Side-chain replacements in a minibinder against a Bacillales protein

The target was a protein from Bacillales annotated as a predicted transcriptional regulator with HTH and PUA-like domains, and the sequence may cover only one domain.

Target sequence: MQNEIFISIKPVYCKKIKERKKLNEFRNYKPKNQIKRFWIYESSPTSALKYIADVSLPIEYPNKVEELADGDDRFNNGENGKYAFYIERLFQLEIPIELKELKSDFSFTPPQGFAYTSTYPNLVDFVENKIRLNRVF

Starting minibinder sequence: MKKTMEELFKEAVEFFANFFEMNELEPTLESFLETAEIQLKNFGEVYDADEDEVKEIKEKVTEWYAKQ

Predicted starting complex, target first:
Amino acid sequence: MQNEIFISIKPVYCKKIKERKKLNEFRNYKPKNQIKRFWIYESSPTSALKYIADVSLPIEYPNKVEELADGDDRFNNGENGKYAFYIERLFQLEIPIELKELKSDFSFTPPQGFAYTSTYPNLVDFVENKIRLNRVF
Amino acid sequence: MKKTMEELFKEAVEFFANFFEMNELEPTLESFLETAEIQLKNFGEVYDADEDEVKEIKEKVTEWYAKQ
Repeated sequence: MQNEIFISIKPVYCKKIKERKKLNEFRNYKPKNQIKRFWIYESSPTSALKYIADVSLPIEYPNKVEELADGDDRFNNGENGKYAFYIERLFQLEIPIELKELKSDFSFTPPQGFAYTSTYPNLVDFVENKIRLNRVF
Repeated sequence: MKKTMEELFKEAVEFFANFFEMNELEPTLESFLETAEIQLKNFGEVYDADEDEVKEIKEKVTEWYAKQ
């Protein structure tokens, strides 16, 4: 079942997610399938696959999120995406996989938007079998 | 509301420009053609474009890059 996606997130927002200062990831679209996990590529300058997050079913605007953290109020005003995915759990790859290796070893290209993990089965297999995940929260 | 082909084309040009920047690829016809199979599938899902629309988008973006 295709229910896991790669997404790209800027370092400032990844930091806020890790510190629970950002609780929801906001998007203007949702994948056709119900998504339970984000595989998070942290964009430039970090440029590495760094996190895996378990996420909720999205809340669709004009339904509201609790206004607890970064972006929540703007979402509730219709100013920050149409879908809010609550980040329930966050894992960090013990060894991040940098863009050079992602490209050369796995033919991975960080997505504009998203890509199902099934697009990159060798990368998924490598992470699941060779990389320890450390629970952040 | 469903986007027109003109709107989809504008979105596609921007989509690929952002994709190339993130992936440190030159914004060229070669880069587009090498990445189009996967990225146009992604584009179609993001913008709810069907296979015929995606095919037309590929042709239009190809022509656009060929004129660069």

Every structure and every change in binding described here was predicted by computer, and none was measured.

Variant 1. Val46, in the binder's second helix, was changed to Met. Valine had no contacts that could be assigned, because the starting design had no reliable placement on the target. The modelled interaction became stronger, and this variant became the parent sequence. Met46 lay against the target's Tyr29, Gly113 and Phe114. Its longer, flexible nonpolar side chain probably reached an aromatic patch that valine could not cover.

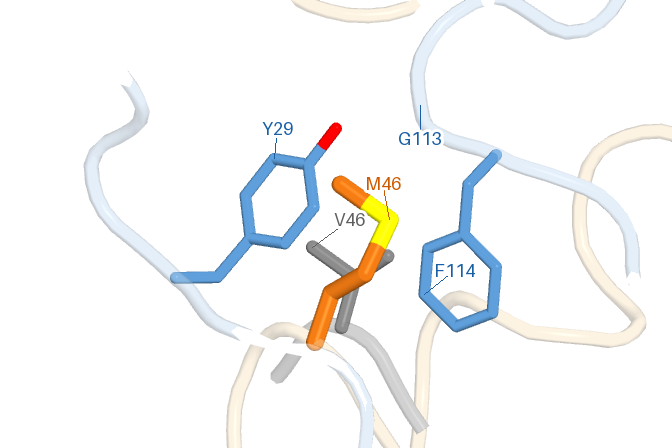
Val46 to Met beside the target's Tyr29, Gly113 and Phe114, with the old side chain gray, the new one orange and target residues blue. Here and below, any dashes link polar atoms that lie close in one sampled model; the text goes by what most predictions agree on, which may be fewer bonds.

Variant 2. The next replacement was binder Glu45 to Val, also in the second helix. Glutamate had rested against the target's Lys32, Phe114 and Tyr116, hydrogen bonding to the Lys32 backbone and to Tyr116. The modelled interaction was much weaker, and the parent sequence was kept. No dependable pose remained, plausibly because valine's side chain cannot form hydrogen bonds.

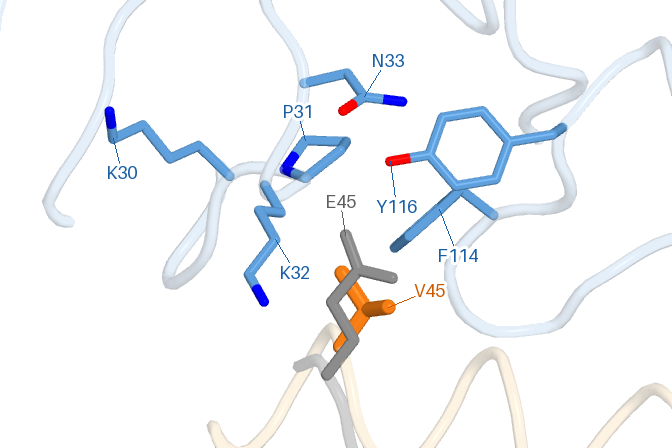
Glu45 to Val, near the target's Lys32, Phe114 and Tyr116.

Variant 3. Binder Asn18 to Leu was combined with Glu45 to Asp. Asn18, in the first helix, had touched the target's Gln112, while Glu45 had bonded to Lys32 and Tyr116. Together they weakened the modelled interaction, and neither was retained. The binder's position became uncertain. Aspartate may have been too short to reach glutamate's partners, but the pair did not reveal which replacement was responsible.

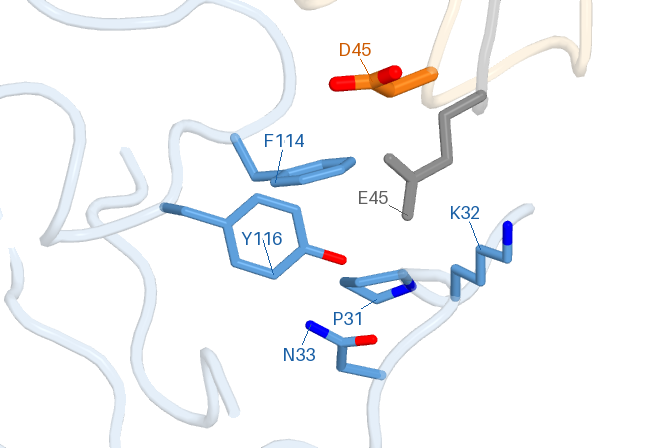
Glu45 to Asp, overlaid on the parent's pose near the target's Lys32, Phe114 and Tyr116.

Variant 4. Binder Phe19 became Tyr, and Lys41 became Asn. Phe19, in the first helix, had leaned on the target's Thr109 and Gln112, whereas Lys41, in the second, had no consistent partner on the target. The modelled interaction fell sharply, so the parent sequence stood. The complex had no trustworthy arrangement. Tyrosine's hydroxyl might have fitted poorly, or asparagine might have destabilized the helix, and the two effects could not be separated.

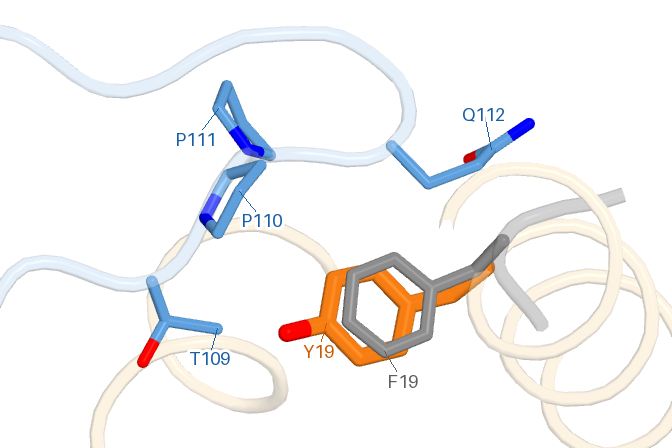
Phe19 to Tyr, beside the target's stretch from Thr109 to Gln112.

Variant 5. Binder Glu45, the hydrogen-bond partner of the target's Tyr116 and Lys32 backbone, was changed to Arg. This made the modelled interaction much weaker and was discarded. No reliable pose was found. Arginine donates hydrogen bonds where glutamate accepts them, and its positive charge probably suited the neighbourhood of target Lys32 poorly.

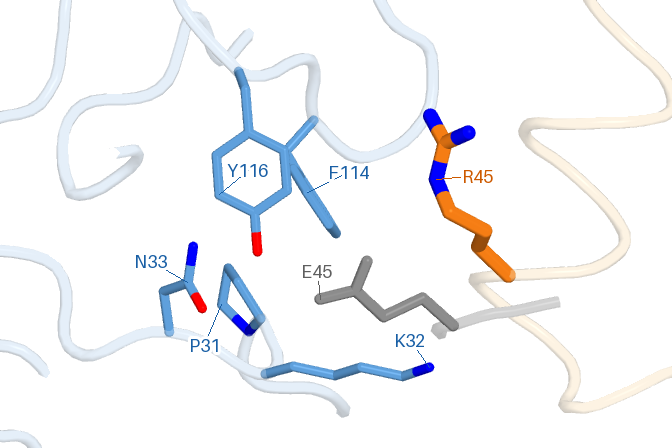
Glu45 to Arg, with the target's Lys32, Phe114 and Tyr116 nearby.

Variant 6. Binder Glu45 to Ile altered the same side chain, which had lain along the target's Lys32, Phe114 and Tyr116. A large weakening of the modelled interaction followed, and Glu45 stayed. Again the binder could not be placed with confidence. As with valine, nonpolar bulk seemed no substitute for the hydrogen bonds, even next to aromatic rings.

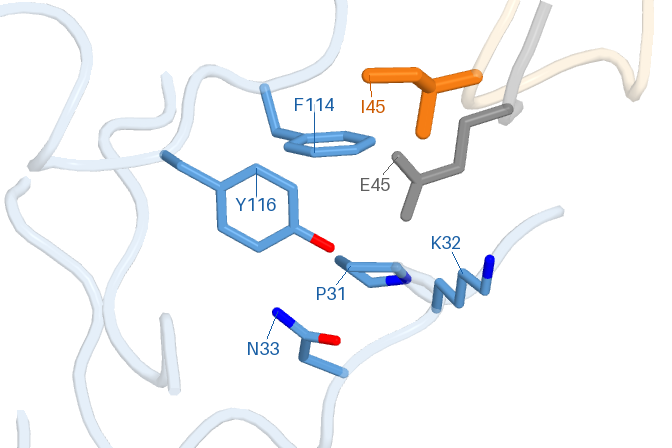
Glu45 to Ile, superimposed on the parent's pose by the target's Lys32, Phe114 and Tyr116.

Variant 7. Met22, in the binder's first helix, was replaced with Phe. Methionine had contacted the target's Ser8 and Gln112. The modelled interaction was essentially unchanged, and the parent sequence was kept. The binder shifted, with Phe22 touching the target's Ser8, Ser43 and Gln112 and hydrogen bonding through its backbone to Tyr41. Binder Glu24 gained a hydrogen bond to target Ser47 and contact with Leu99. However, binder Asn42 lost its bond to the target's Phe114 backbone, and binder Glu45 lost its hold on target Lys32. The gains and losses appeared to cancel.

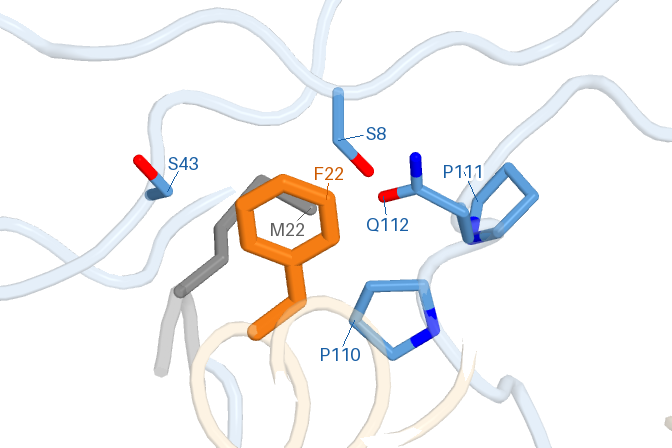
Met22 to Phe, among the target's Ser8, Ser43, Pro110 and Gln112.

Variant 8. Binder Met22, lying against the target's Ser8 and Gln112, was next changed to Ile. The modelled interaction grew much stronger, and Ile22 joined Met46 in the parent sequence. Isoleucine kept methionine's partners and added the target's Tyr41 and Pro110. Binder Glu24 again bonded to target Ser47 and touched Leu99, this time without the losses seen with phenylalanine. A compact, branched side chain probably filled the site while letting the second helix stay seated.

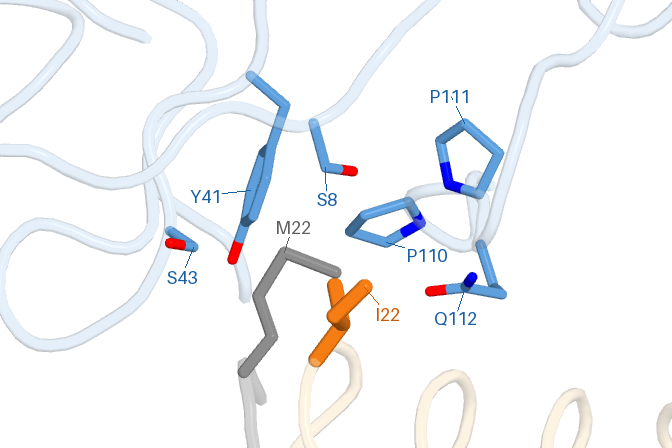
Met22 to Ile, surrounded by the target's Ser8, Tyr41, Pro110 and Gln112.

Variant 9. Leu25, in the loop after the binder's first helix, was changed to Asp. Leucine had only grazed the target's Lys103. The modelled interaction weakened greatly, and Leu25 was retained. Asp25 formed a salt bridge with that lysine, but binder Gln39 lost its hydrogen bond to target Thr109. Leucine may have supported the loop's shape, and an exposed salt bridge often contributes little because water competes for both charges.

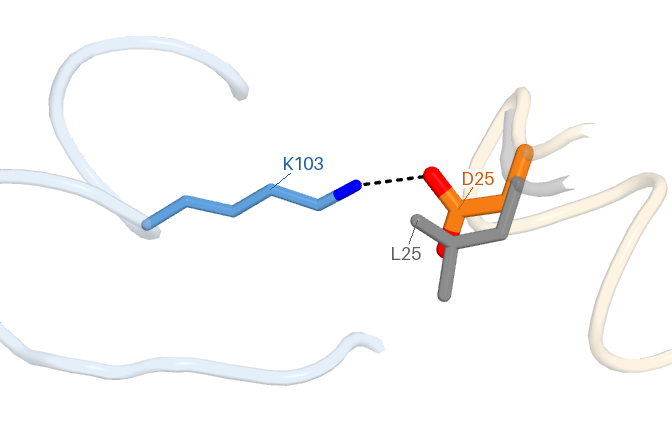
Leu25 to Asp, next to the target's Lys103.

Variant 10. Binder Glu45 to Asp was now tested alone, shortening the side chain that had bonded to the target's Tyr116 and Lys32 backbone. The result was a far weaker modelled interaction, and the parent sequence stood. Asp45 merely brushed target Phe114. Binder Asp48 gained a salt bridge with target Lys32, but binder Ile38 left target Thr119, and binder Asn42 and Met46 both lost target Phe114. Since the charge was preserved, glutamate's reach seemed essential to seating this helix.

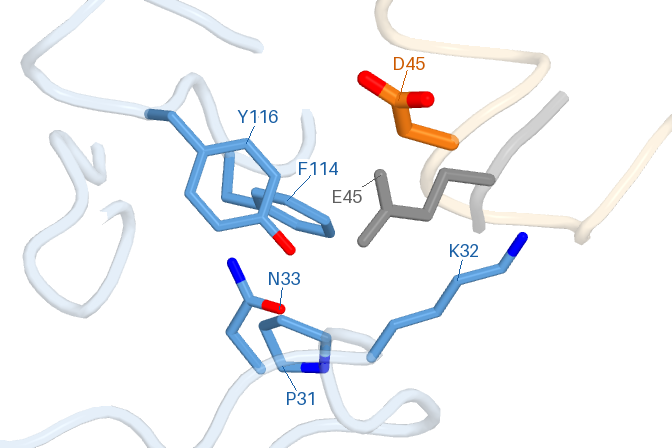
Glu45 to Asp, shown with the target's Lys32, Phe114 and Tyr116.

Variant 11. Binder Asn18 to Ser was paired with Met46 to Asp. Asn18 had touched the target's Gln112, and Met46 had covered its Tyr29, Gly113 and Phe114. The modelled interaction dropped steeply, and both replacements were set aside. Ser18 still met Gln112, while Asp46 hydrogen bonded to Tyr29 but no longer reached Gly113 or Phe114. Binder Ile22, Asn23 and Ile38 lost contact with the target's Gln112, Thr109 and Thr119, respectively. A short, charged group on the aromatic patch was the likelier cause, although it was not tested alone.

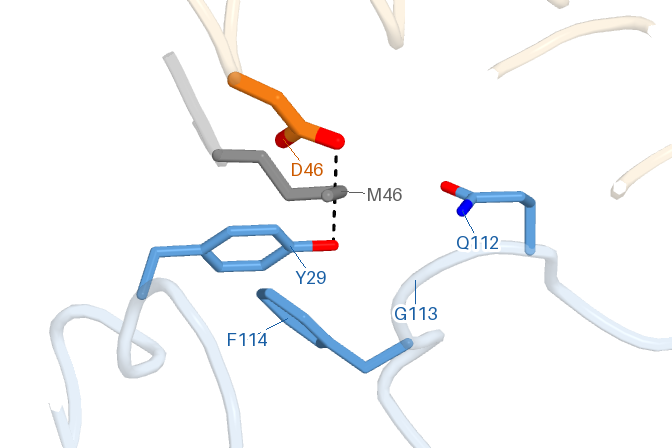
Met46 to Asp, near the target's Tyr29, Gly113 and Phe114.

Variant 12. Binder Ile22 became Asn, and Glu45 became Arg. Ile22 had nestled among the target's Ser8, Tyr41, Pro110 and Gln112, and Glu45 had bonded to its Lys32 and Tyr116. The modelled interaction was far weaker, so neither was carried forward. No convincing pose emerged. Arg45 alone had done as much in an earlier parent sequence, so little could be inferred about Asn22.

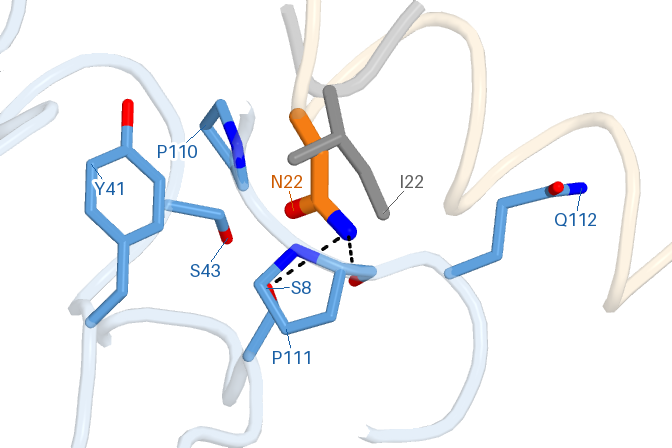
Ile22 to Asn, amid the target's Ser8, Tyr41, Pro110 and Gln112.

Variant 13. Ile38, in the binder's second helix, was exchanged for Leu. Isoleucine had rested on the target's Thr119. The modelled interaction stayed about the same, and the parent sequence kept Ile38. Leucine made the same contact, suggesting that either branching pattern served at this size.

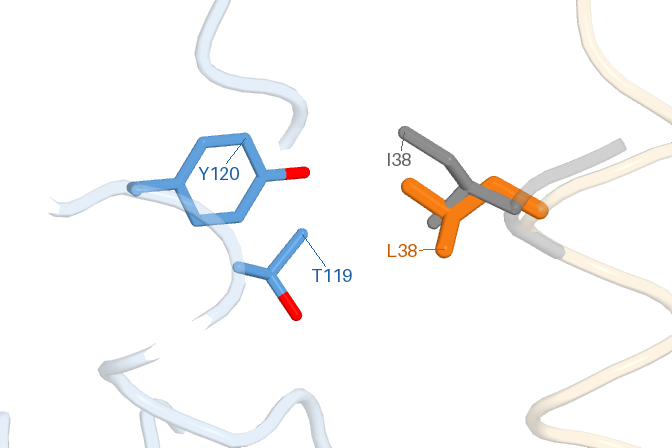
Ile38 to Leu, beside the target's Thr119 and Tyr120.

Variant 14. Binder Ile38 to Trp enlarged the side chain facing the target's Thr119. It weakened the modelled interaction markedly and was not kept. Trp38 still touched Thr119, but neighbouring binder Gln39 lost its hydrogen bond to target Thr109. The bulky ring may have nudged the helix out of position.

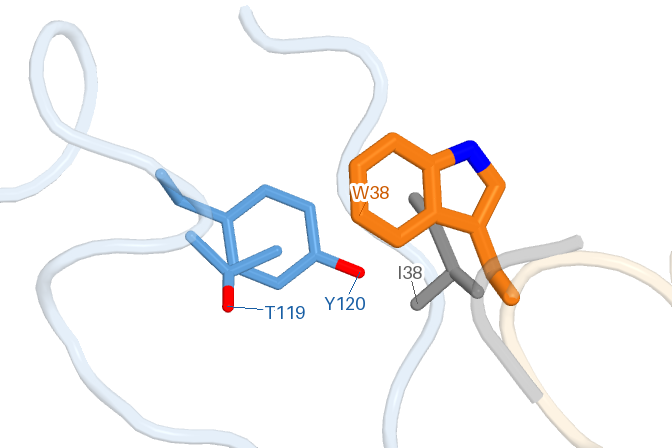
Ile38 to Trp, facing the target's Thr119 and Tyr120.

Variant 15. Binder Phe19 to Lys came with Glu24 to Tyr. Phe19 had contacted the target's Thr109, while Glu24, in the loop, had hydrogen bonded to its Ser47 and touched Leu99. The modelled interaction became much weaker, leaving the parent sequence unchanged. The binder had no well-defined placement. Putting a charge at a nonpolar contact or removing the carboxylate near Ser47 could each have contributed.

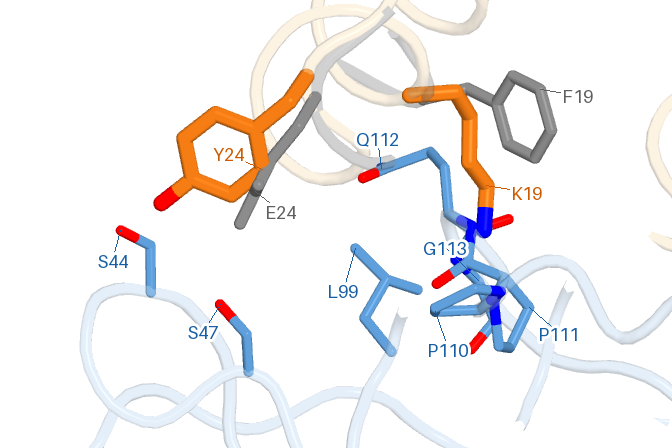
Glu24 to Tyr and Phe19 to Lys, overlaid on the parent's pose near the target's Ser47, Leu99 and Gln112.

Variant 16. Binder Asn18 to Leu was combined with Ser31 to Asn. Asn18 had lain against the target's Gln112, and Ser31, in the second helix, had made no lasting contact with the target. The modelled interaction strengthened, and both replacements entered the parent sequence. Leu18 still touched Gln112, and Asn31 remained without a target partner, so the contacts did not explain the gain. Leucine favors helices more than asparagine does and may have steadied the first helix, but neither replacement was tested alone.

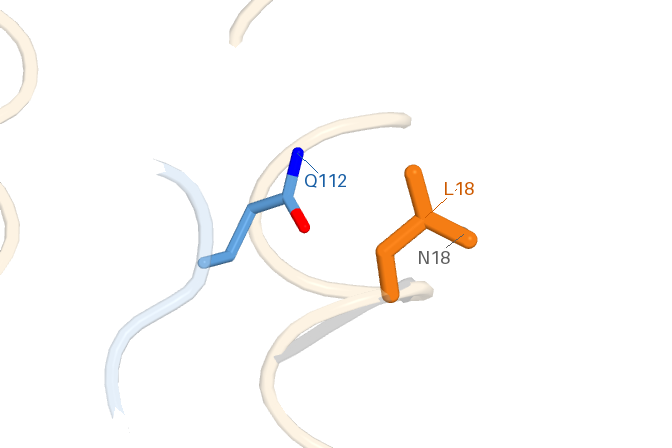
Asn18 to Leu, alongside the target's Gln112.

Variant 17. Trp64, in the binder's third helix, was changed to Tyr. Tryptophan had no persistent contact with the target. The modelled interaction hardly moved, and Trp64 was kept. Tyrosine also stayed clear of the target, which probably explained why this aromatic exchange mattered so little.

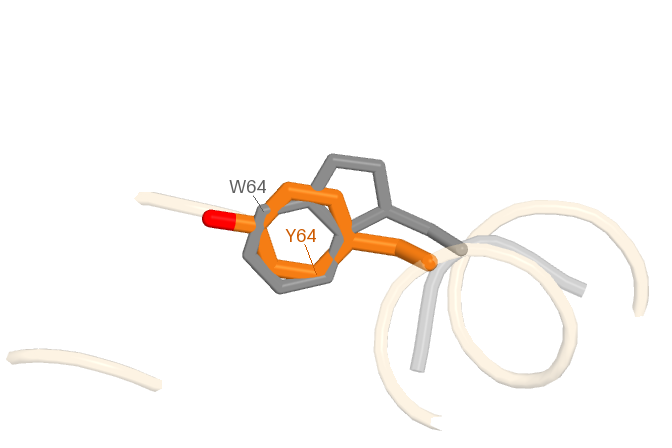
Trp64 to Tyr, with no target residue close enough to be drawn.

Variant 18. Binder Ile22, seated among the target's Ser8, Tyr41, Pro110 and Gln112, was replaced with Arg. The modelled interaction was greatly weakened, and the replacement was dropped. No dependable pose survived. A long, charged side chain was probably hard to accommodate at a site that had accepted the nonpolar Met, Phe and Ile.

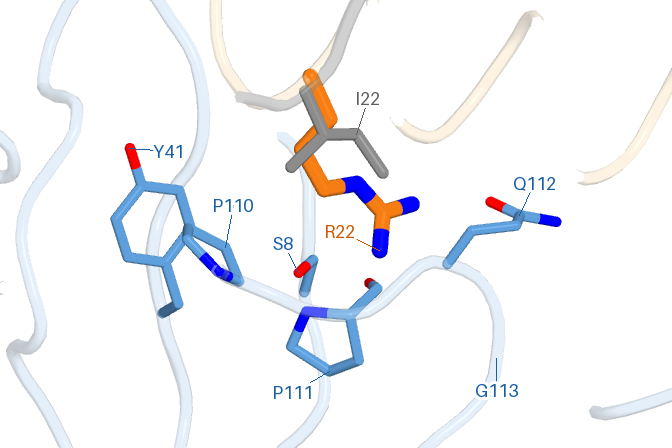
Ile22 to Arg, superimposed on the parent's pose near the target's Ser8, Tyr41, Pro110 and Gln112.

Variant 19. Binder Glu24 to Gly was paired with Met46 to Asn. Glu24 had engaged the target's Ser47 and Leu99, and Met46 its Tyr29, Gly113 and Phe114. Together they left the modelled interaction much weaker, and the parent sequence was retained. The binder could not be positioned reliably. Glycine removed a hydrogen-bonding side chain and may have loosened the loop, while asparagine offered less nonpolar surface, and either could have caused the loss.

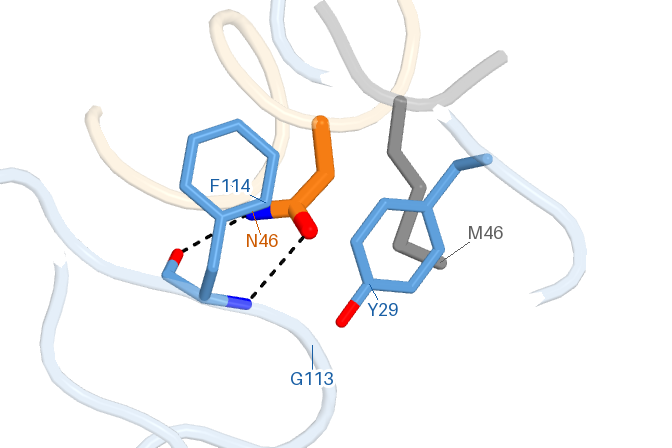
Met46 to Asn, by the target's Tyr29, Gly113 and Phe114.

The best design overall was variant 16, which carried Asn18 to Leu, Met22 to Ile, Ser31 to Asn and Val46 to Met. Its modelled interaction was much stronger than that of the starting design, and its interface was predicted with confidence.

Final minibinder sequence: MKKTMEELFKEAVEFFALFFEINELEPTLENFLETAEIQLKNFGEMYDADEDEVKEIKEKVTEWYAKQ

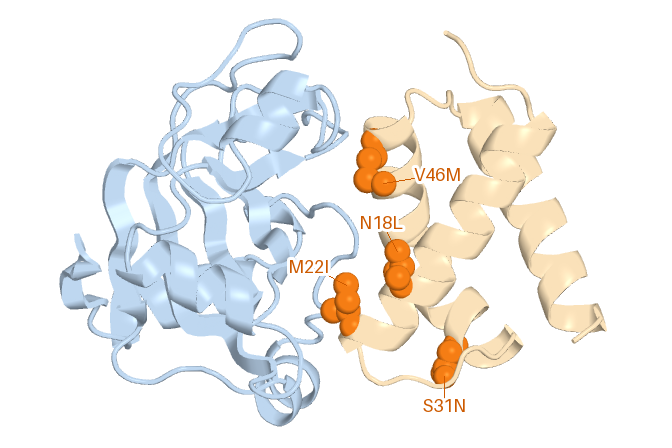
The whole final complex, with the target pale blue, the binder pale orange and the side chains that differ from the start as orange spheres.

The predictions favored a binder that held the target's Thr109 to Tyr116 loop with its first two helices. At binder position 22 they preferred compact, branched isoleucine against the target's Ser8, Tyr41, Pro110 and Gln112. At position 46 they preferred methionine to valine over the target's Tyr29, Gly113 and Phe114. Position 45 called for glutamate, whose length and carboxylate together appeared to secure the target's Tyr116 and Lys32 backbone. Position 38 accepted a medium aliphatic side chain, Ile or Leu, against target Thr119.

Supporting nonpolar contacts came from binder Phe15 and Leu18 on target Gln112, and from binder Phe19 on target Thr109. Binder Asn23, Glu24, Gln39 and Asn42 hydrogen bonded to the target's Pro110 backbone, Ser47, Thr109 and Phe114 backbone, respectively. None of these binder positions was varied alone, so their individual importance remained uncertain.

The predictions disfavored shortening Glu45, reversing its charge or making it nonpolar, as well as Arg at position 22, Asp at 25 and Trp at 38. Short polar residues at 46 also fared badly, though only in paired replacements. A new salt bridge or hydrogen bond did not rescue any variant that gave up established contacts, so the predictions favored improving nonpolar fit while preserving the hydrogen bonds already in place.